Reading a nanobody interface one swap at a time

A phenylalanine on one of the target's helices sits amid the nanobody's side chains, with other hydrophobic residues beside it and arginines nearby. The target is a three-helix bundle dimerization domain-containing protein from Pseudonocardia, possibly just one domain of it. All structures and binding effects here are model predictions, so experiments might show something different.

Target sequence: MTQTTHQSAFDDAEDRQVAEQLRDTEARLLDQYDGRAGVTADQVTQVIASVRDRFADARIRSFLPILVERATRQELDA

Starting nanobody: QVQLQESGGGLVQAGDSLRLSCAASGRPISSLIMGWFRQAPGKEREFVAASSLSTYYADSVKGRFTISRNNAKNTVYLQMNSLKPEDTAVYYCVALDPVDVDSSLWNDKNFYWGQGTQVTVSS

In silico complex, binder last:
């Protein structure tokens, strides 16, 4: 636990930045699709979750919010 | 293929501004995700900024750095204001073709990388 605590603190800081950027991305997508016919807030959230699973193994995790935004818009606009 | 060449690095004082340029060839940058990474001595390469449908910034540079594009010149820029000694690094331009990304194969090999330009910020 002690060694894990130090590794967890580093992992938490990096994960927190990416998680914050993903939350910001989700908020922008919800705003953009607000009131759009055939698209609900639940659908936007579910597509984001699916896209995040698609990129779960990305090594350059700092690009994850960028990839998620692009892929999510592609699915919602289809 | 995409080739990237950075320029505009140099030695500046803390508080100064500097604009980096990244000239791309081979593909229009309008079809690419463009970005900047940096690597300080003894540290791992670190994300700085990216331009896609939106712009993204590392927390350490938000409010000070701005990424932008000129599609006609096929060039991406990094405007760096209020520079600090901690910004000292080699800055790399990167490009990614999102249509070539396979989630099962996604890694740093999918990026096109420039050669880097040195930015040194003295106190």
């Amino acid at each position: 636990m002690t060694q894990t605590t130090h590794q967890s603190a580093f992992d938490d800081a990096e994960d927190r930045q990416v998680a914050e950027q993903l939350r910001d991305t989700e908020a922008r997508l919800l705003d953009q699709y607000d009131g759009r016919a055939g698209v609900t807030a639940d659908q936007v959230t579910q597509v984001i979750a699916s896209v995040r699973d698609r990129f779960a193994d990305a090594r350059i995790r700092s690009f994850l919010p960028i990839l998620v935004e692009r892929a999510t818009r592609q699915e919602l606009d289809a | 293929q995409v080739q990237l060449q950075e320029s505009g690095g140099g030695l500046v004082q803390a508080g100064d501004s500097l604009r980096l340029s990244c000239a791309a060839s081979g593909r229009p940058i309008s079809s690419l995700i463009m970005g900047w990474f940096r690597q300080a001595p003894g540290k791992e390469r670190e994300f700085v900024a990216a331009s896609s449908l939106s712009t993204y910034y590392a927390d350490s540079v938000k409010g000070r750095f701005t990424i932008s594009r000129n599609n006609a010149k096929n060039t991406v820029y990094l405007q760096m204001n209020s520079l600090k000694p901690e910004d000292t690094a080699v800055y790399y331009c990167v490009a990614l073709d999102p249509v070539d990304v396979d989630s099962s194969l996604w890694n740093d090999k999918n990026f096109y990388w420039g050669q880097g330009t040195q930015v040194t910020v003295s106190s």

Numbering runs sequentially along each chain and follows no antibody scheme. That phenylalanine is target Phe63, initially contacted by the binder's framework and all three CDR loops. Each step makes swaps in the current lead, the best binder so far, and compares the variant with it.

Step 1. Problem: Is Ser103Gly a gain-of-affinity swap? Solution: No, predicted affinity is about unchanged. This CDR3 serine only grazes target Arg54, and glycine grazes target Arg54 and Phe55, so the hydroxyl seems dispensable. Binder Asp108 loses its salt bridge to target Arg59 without evident cost. The starting design remains the lead.

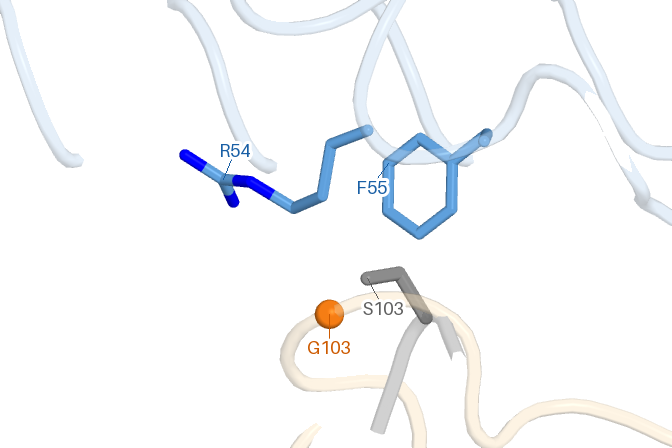
Ser103Gly near target Arg54 and Phe55, with the old side chain gray, the new one orange and target residues blue. Each close-up shows one of several predicted models, with close polar atoms joined by dashes; a bond that most other predictions lack is treated as absent in the text.

Step 2. Problem: Determine whether binding rises after Val101Ala. Solution: No, computed binding stays roughly flat. The CDR3 valine merely brushes target Arg54 and Phe55, and alanine makes no steady contact. Trimming such a marginal side chain apparently costs little. Valine stays.

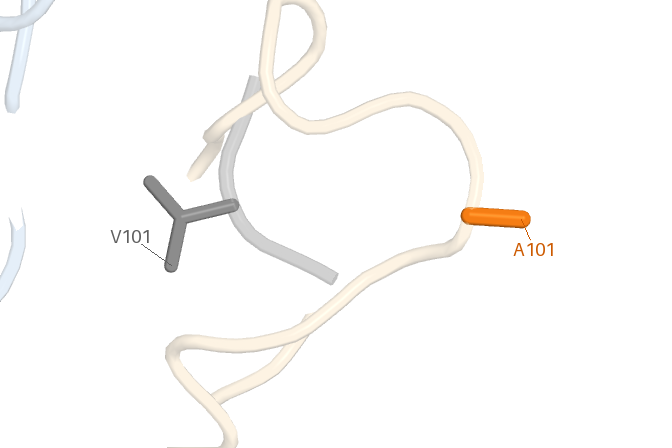
Val101Ala, with the old binder laid onto the new pose and no target residue close enough to draw.

Step 3. Problem: Where does Leu53Val + Tyr56Phe stand against the current lead? Solution: Ahead in predicted binding. In CDR2, Leu53 lies against target Glu69 and Arg73, while valine keeps only Arg73. Tyr56 hydrogen-bonds to target Arg28, Glu69 and the Pro65 backbone; phenylalanine gives up those bonds but packs against target Pro65, Ile66 and Glu69. Binder Ser54 adds a backbone hydrogen bond to that glutamate. The ring may matter more than its hydroxyl, though neither swap is isolated. Both carry forward.

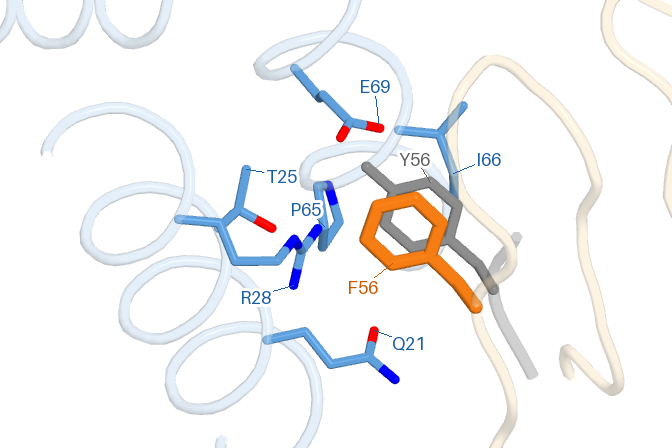
Tyr56Phe among target Arg28, Pro65, Ile66 and Glu69.

Step 4. Problem: Does Ser54Arg + Trp106Tyr bring a gain in affinity? Solution: No, it reduces predicted affinity. In CDR2, arginine trades serine's hydrogen bonds to target Glu69 for salt bridges to target Asp24 and Glu69 and a hydrogen bond to Thr25, but also crowds the positive target Arg28. In CDR3, tryptophan covers target Phe55, Ala58, Ile60 and Leu67, whereas tyrosine retains only Leu67. Repulsion or lost packing could outweigh the new bridges. Neither swap is kept.

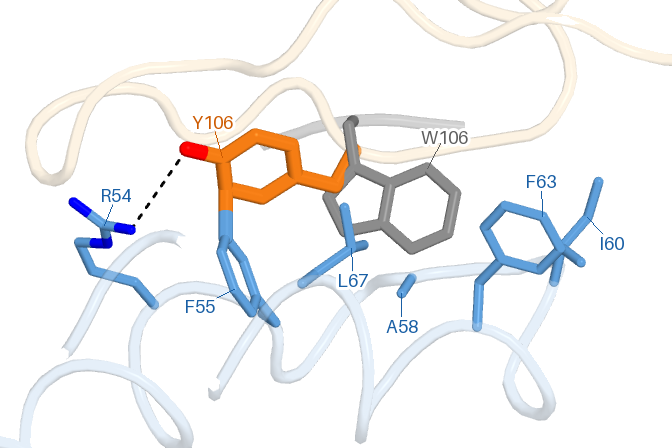
Trp106Tyr beside target Phe55, Ala58, Ile60 and Leu67.

Step 5. Problem: Determine whether binding rises after Asp102Trp + Phe111Ala, both in CDR3. Solution: No, predicted binding falls steeply, and the variant cannot be placed reliably. Asp102 has no steady target contact, whereas Phe111 rests on target Ile60 and Phe63. Stripping that ring from a hydrophobic patch is a plausible cause, but the bulky tryptophan may contribute. The lead is unchanged.

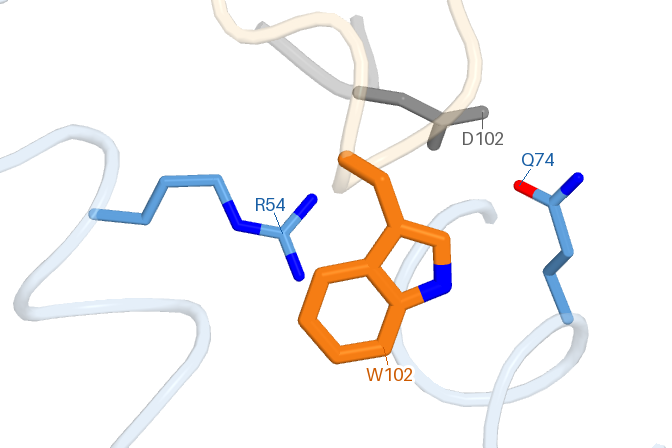
Asp102Trp near target Arg54 and Gln74, with the variant laid onto the earlier design's pose.

Step 6. Problem: Where does Ile33Phe + Val94Ile stand against the current lead? Solution: Far behind in predicted binding, with no trustworthy docking. Ile33 in CDR1 fits against target Phe63, Ile66 and Arg70, and Val94 at the base of CDR3 just reaches target Phe63. Both swaps add bulk, perhaps overfilling the centre of the interface. Both are dropped.

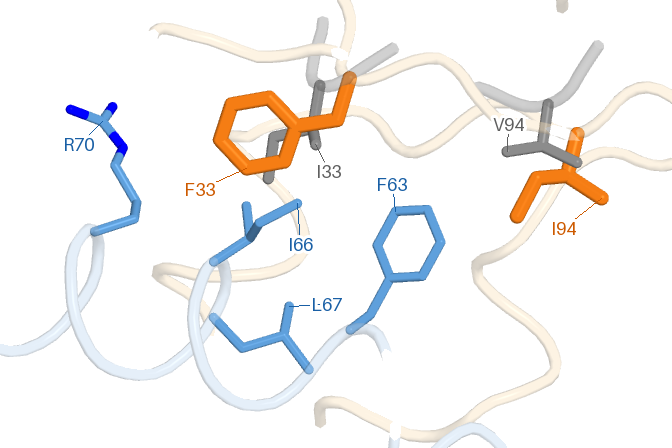
Ile33Phe + Val94Ile with target Phe63, Ile66, Leu67 and Arg70.

Step 7. Problem: Is Leu105Phe + Asn107Leu a gain-of-affinity pair? Solution: No, modelled affinity drops. In CDR3, Leu105 has no steady contact, but phenylalanine reaches target Ala58, Ile60 and Leu67. Position 107 shifts from target Arg59 to Ile60, and binder Trp106 loses target Ala58. The newcomers may be competing for surface the tryptophan already covers. The lead stands.

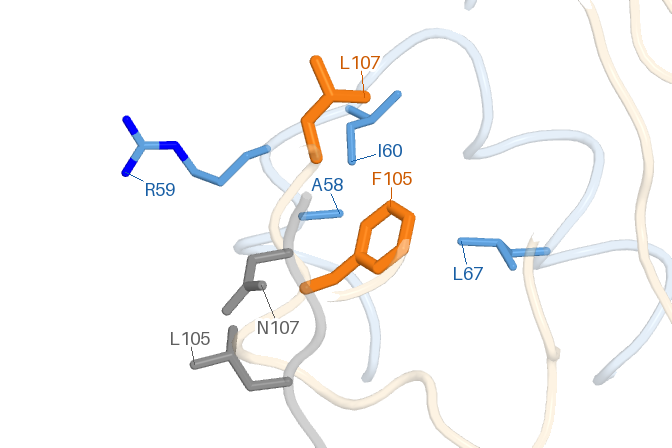
Leu105Phe + Asn107Leu by target Ala58, Arg59, Ile60 and Leu67, with the old binder laid onto the new pose.

Step 8. Problem: Determine whether binding rises after Val53Arg. Solution: No, it is predicted to fall. Both side chains at this CDR2 position pack against target Arg73, but arginine puts one positive charge beside another. Repulsion is the likely cost, and a new contact between binder Ser52 and target Ile66 does not offset it. Valine stays.

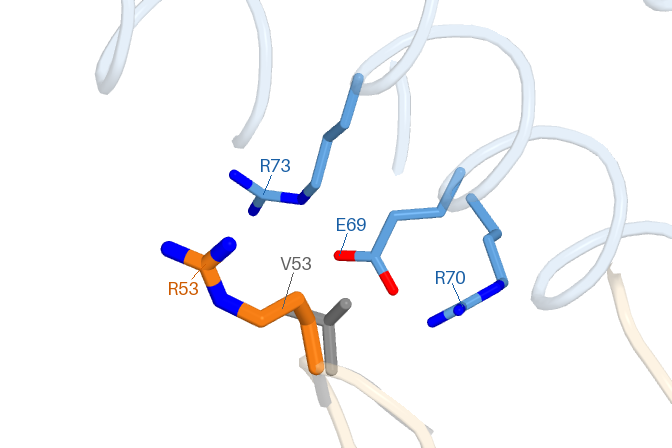
Val53Arg facing target Glu69, Arg70 and Arg73.

Step 9. Problem: Where does Ile33Leu + Ser52Ile stand against the current lead? Solution: Far behind in computed binding, and its placement is uncertain. Leucine moves the branch point of the CDR1 side chain that meets target Phe63, Ile66 and Arg70. In CDR2, isoleucine cannot reproduce serine's side-chain hydrogen bonding, and Ser52 bonds to target Arg70. Either change could upset the fit, and neither is retained.

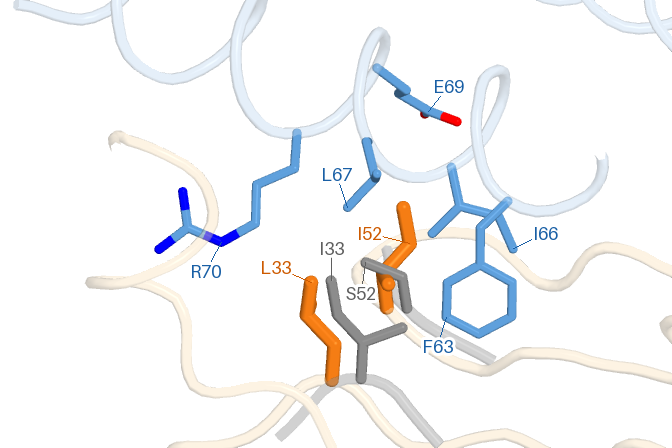
Ile33Leu + Ser52Ile near target Phe63, Ile66 and Arg70.

Step 10. Problem: Does Phe56Val + Val101Trp bring a gain in affinity? Solution: No, expected affinity declines. In CDR3, Val101 by now contacts target Phe55 and Leu67; tryptophan spreads across target Arg54, Phe55, Arg70, Ala71 and Gln74. In CDR2, valine keeps target Ile66 and picks up Gln21 but abandons Pro65 and Glu69. Binder Ile33, Ser54 and Trp106 also lose contacts. Broader coverage at one edge seemingly cannot repay these losses, so the lead holds.

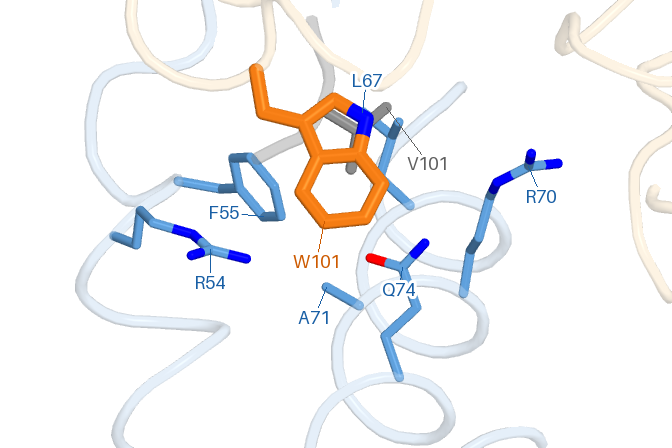
Val101Trp against target Arg54, Phe55, Arg70, Ala71 and Gln74.

Step 11. Problem: Determine whether binding rises after Ile33Val + Pro98Ala. Solution: No, modelled binding falls. In CDR1, valine still meets target Phe63 and Ile66 but no longer Arg70. In CDR3, alanine only skims that arginine where proline presses against it. The backbone of binder Ser31 gains a hydrogen bond to target Arg70, yet thinner packing there probably matters more. Both swaps are discarded.

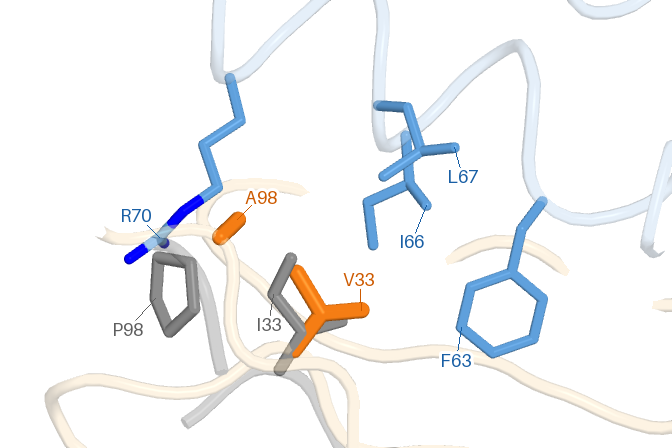
Ile33Val + Pro98Ala with target Phe63, Ile66, Leu67 and Arg70.

Step 12. Problem: Where does Phe56Lys + Asp108Val stand against the current lead? Solution: Behind in predicted binding. In CDR2, lysine preserves packing on target Pro65 and Ile66, bridges to Glu69 and hydrogen-bonds to Thr25, but sits near the positive target Arg28. In CDR3, valine loses aspartate's contact with target Ile60. Binder Asp102 gains a salt bridge to target Arg70, while binder Ile33, Val53 and Ser54 shed contacts. As in step 4, a nearby like charge may undercut the new bridges. Nothing carries forward.

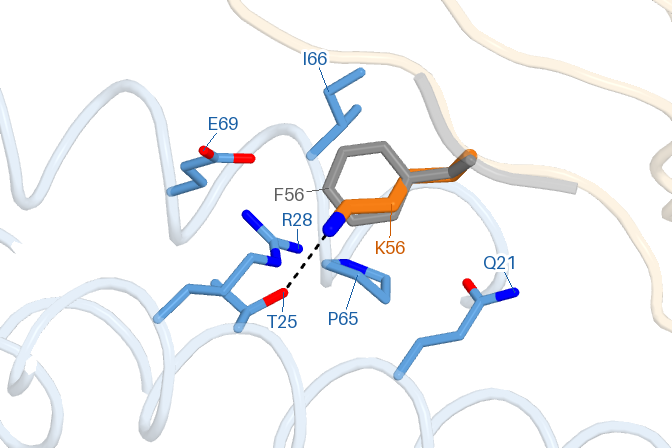
Phe56Lys among target Thr25, Arg28, Pro65, Ile66 and Glu69.

Step 13. Problem: Is Leu96Phe + Ser104Tyr, both in CDR3, a gain-of-affinity pair? Solution: No, computed affinity decreases. Leu96 contacts target Phe63, whereas phenylalanine meets target Leu67 instead. Tyrosine firms up serine's faint contact with target Arg54, and binder Asn107 lets go of target Arg59. Exchanging a central contact for a peripheral one may be a poor trade. The lead remains.

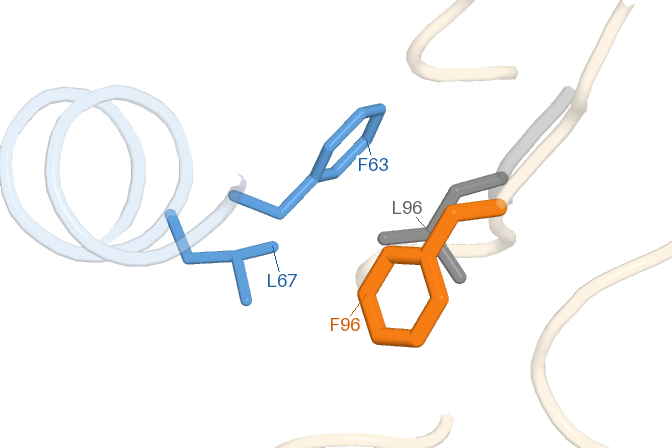
Leu96Phe next to target Phe63 and Leu67.

Step 14. Problem: Determine whether binding rises after Ser52Asn. Solution: No, predicted binding stays about flat. This CDR2 position exchanges a hydrogen bond to target Arg70 for packing against target Ile66. Binder Ala50 loses that isoleucine, while binder Phe56 gains target Gln21. The changes appear to cancel, suggesting that serine's hydrogen bond is replaceable. Serine stays.

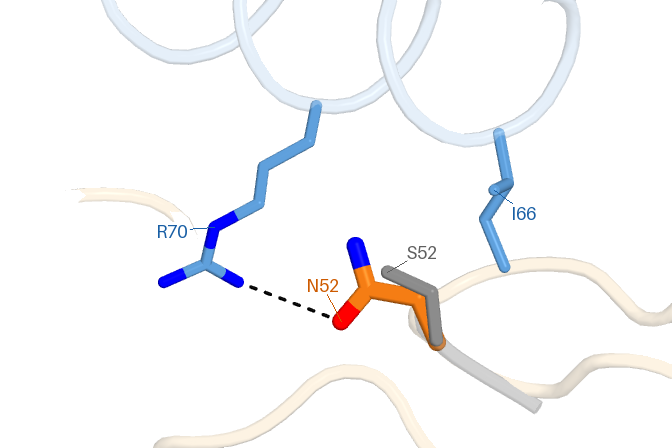
Ser52Asn beside target Ile66 and Arg70.

Step 15. Problem: Where does Ser52Asp + Pro98Tyr stand against the current lead? Solution: Ahead in modelled binding. In CDR2, aspartate turns the hydrogen bond to target Arg70 into a salt bridge and packs against target Ile66. In CDR3, tyrosine extends proline's contact with target Arg70 to Leu67, Ala71 and Gln74. Binder Ile33, Ala50 and Ser54 each give up a contact. Complementary charge and a broad ring both plausibly suit this helix face, though their shares cannot be separated. Both join the lead.

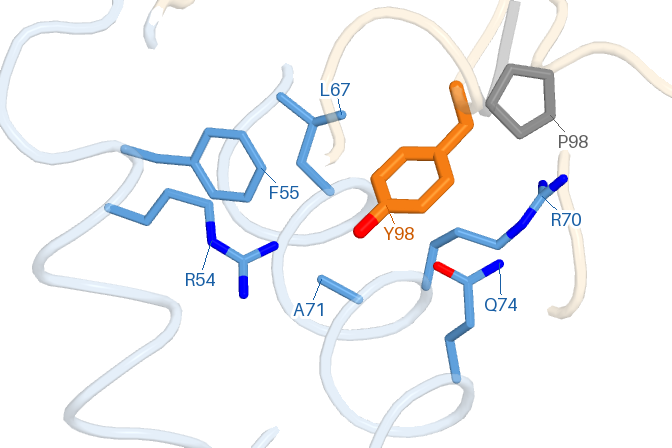
Pro98Tyr along target Leu67, Arg70, Ala71 and Gln74.

Step 16. Problem: Is Trp106Leu a gain-of-affinity swap? Solution: Yes, predicted affinity improves. In this lead, the CDR3 tryptophan contacts target Ala58 and Leu67. Leucine keeps both, adds target Ile60 and forms backbone-to-backbone hydrogen bonds with target Arg59 and Ile60, although binder Val94 loses target Phe63. Tyrosine in step 4 reached only Leu67, so a compact aliphatic shape, rather than smaller size alone, probably lets the two loops meet. Leucine is carried forward.

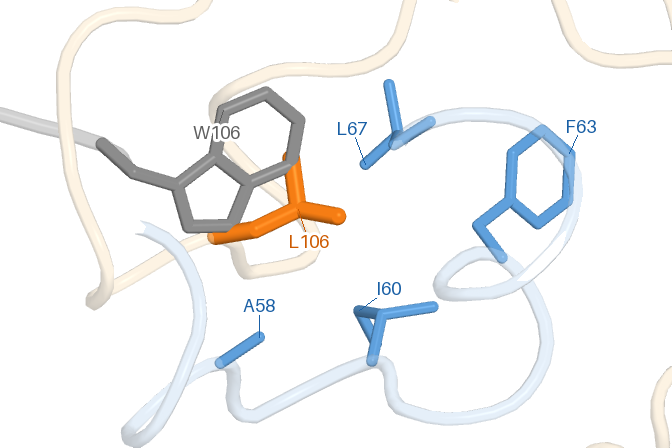
Trp106Leu by target Ala58, Ile60, Phe63 and Leu67, with the old binder laid onto the new pose.

Step 17. Problem: Determine whether binding rises after Gly35Glu + Tyr57Lys. Solution: No, computed binding falls sharply. Glycine at the end of CDR1 scarcely meets target Phe63; glutamate pushes in, hydrogen-bonding to target Ser62 and the Phe63 backbone. Binder Phe37, Phe47 and Ala50 all lose that ring, despite gains by binder Ile33, Val94 and Leu96. In CDR2, position 57 loses its backbone hydrogen bond to target Gln21. A charge intruding into the hydrophobic centre is the likelier cause, though not isolated. Neither swap is kept.

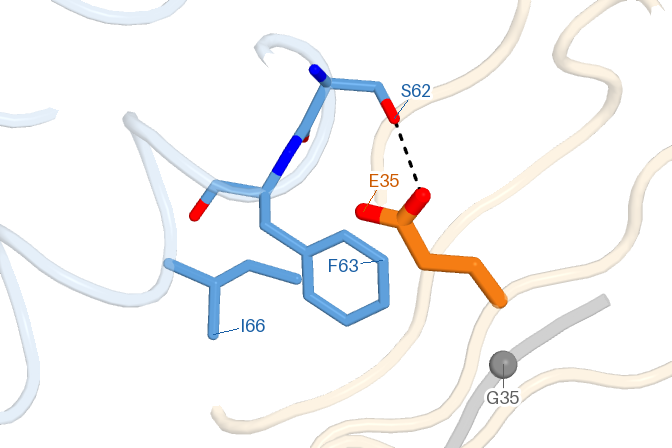
Gly35Glu against target Ser62, Phe63 and Ile66.

Step 18. Problem: Where does Phe56Gly + Phe111Tyr stand against the current lead? Solution: Far behind in predicted binding. The CDR2 ring covers target Gln21, Pro65 and Ile66, while glycine only brushes Ile66. In CDR3, tyrosine keeps target Ile60 and Phe63 and adds Arg59. Binder Ser54 and Tyr98 lose hydrogen bonds to target Arg28 and Arg54, respectively. The missing ring is the natural suspect, though the added hydroxyl could also hurt. The lead is unchanged.

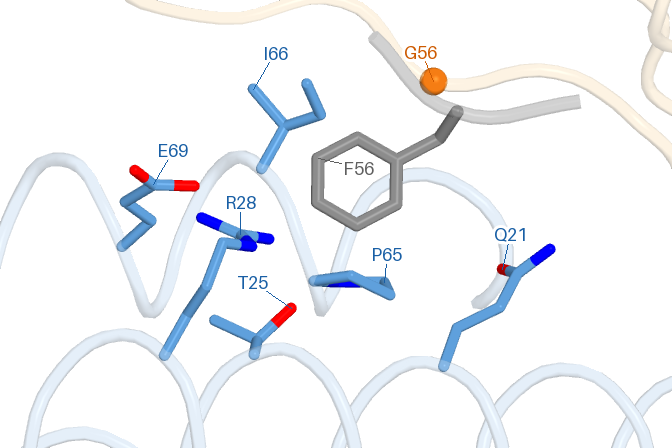
Phe56Gly near target Gln21, Pro65 and Ile66.

The best design is the one from step 16, carrying Ser52Asp + Leu53Val + Tyr56Phe + Pro98Tyr + Trp106Leu. It is predicted to bind far better than the start, with a confidently modelled interface.

Final nanobody: QVQLQESGGGLVQAGDSLRLSCAASGRPISSLIMGWFRQAPGKEREFVAASDVSTFYADSVKGRFTISRNNAKNTVYLQMNSLKPEDTAVYYCVALDYVDVDSSLLNDKNFYWGQGTQVTVSS

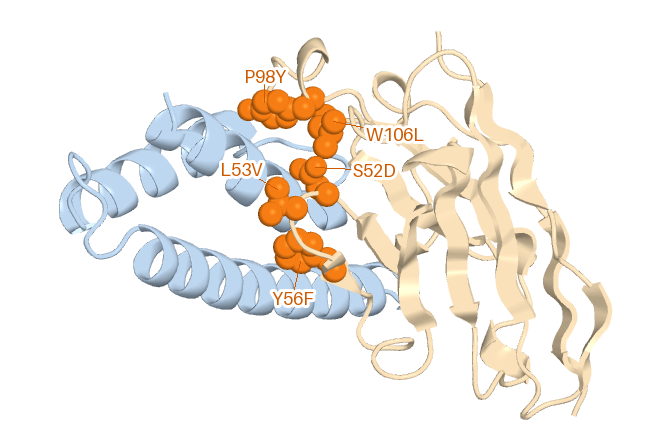
The final complex, with the target pale blue, the binder pale orange and side chains that differ from the start as orange spheres.

What does this target want? The predictions favor a snug hydrophobic surround for target Phe63, supplied by binder Ile33, Phe37, Phe47, Ala50, Leu96 and Phe111, with Gly35 leaving room. They favor an aromatic ring at binder position 56 over target Pro65 and Ile66, and leucine at 106 against the target's Ala58 to Ile60 loop. Around target Arg70 they favor aspartate at binder 52 together with tyrosine at 98. Binder 53 suits a small neutral side chain, and Ser54 suits hydrogen bonding to target Arg28 and Glu69.

The predictions argue against positive charges beside target Arg73 or Arg28, extra bulk or charge around target Phe63, and removing the rings at binder 56 or 111. Every variant that replaces binder Ile33 also falls behind. Apart from the arginine at binder 53, these warnings rest on paired swaps and remain inferences.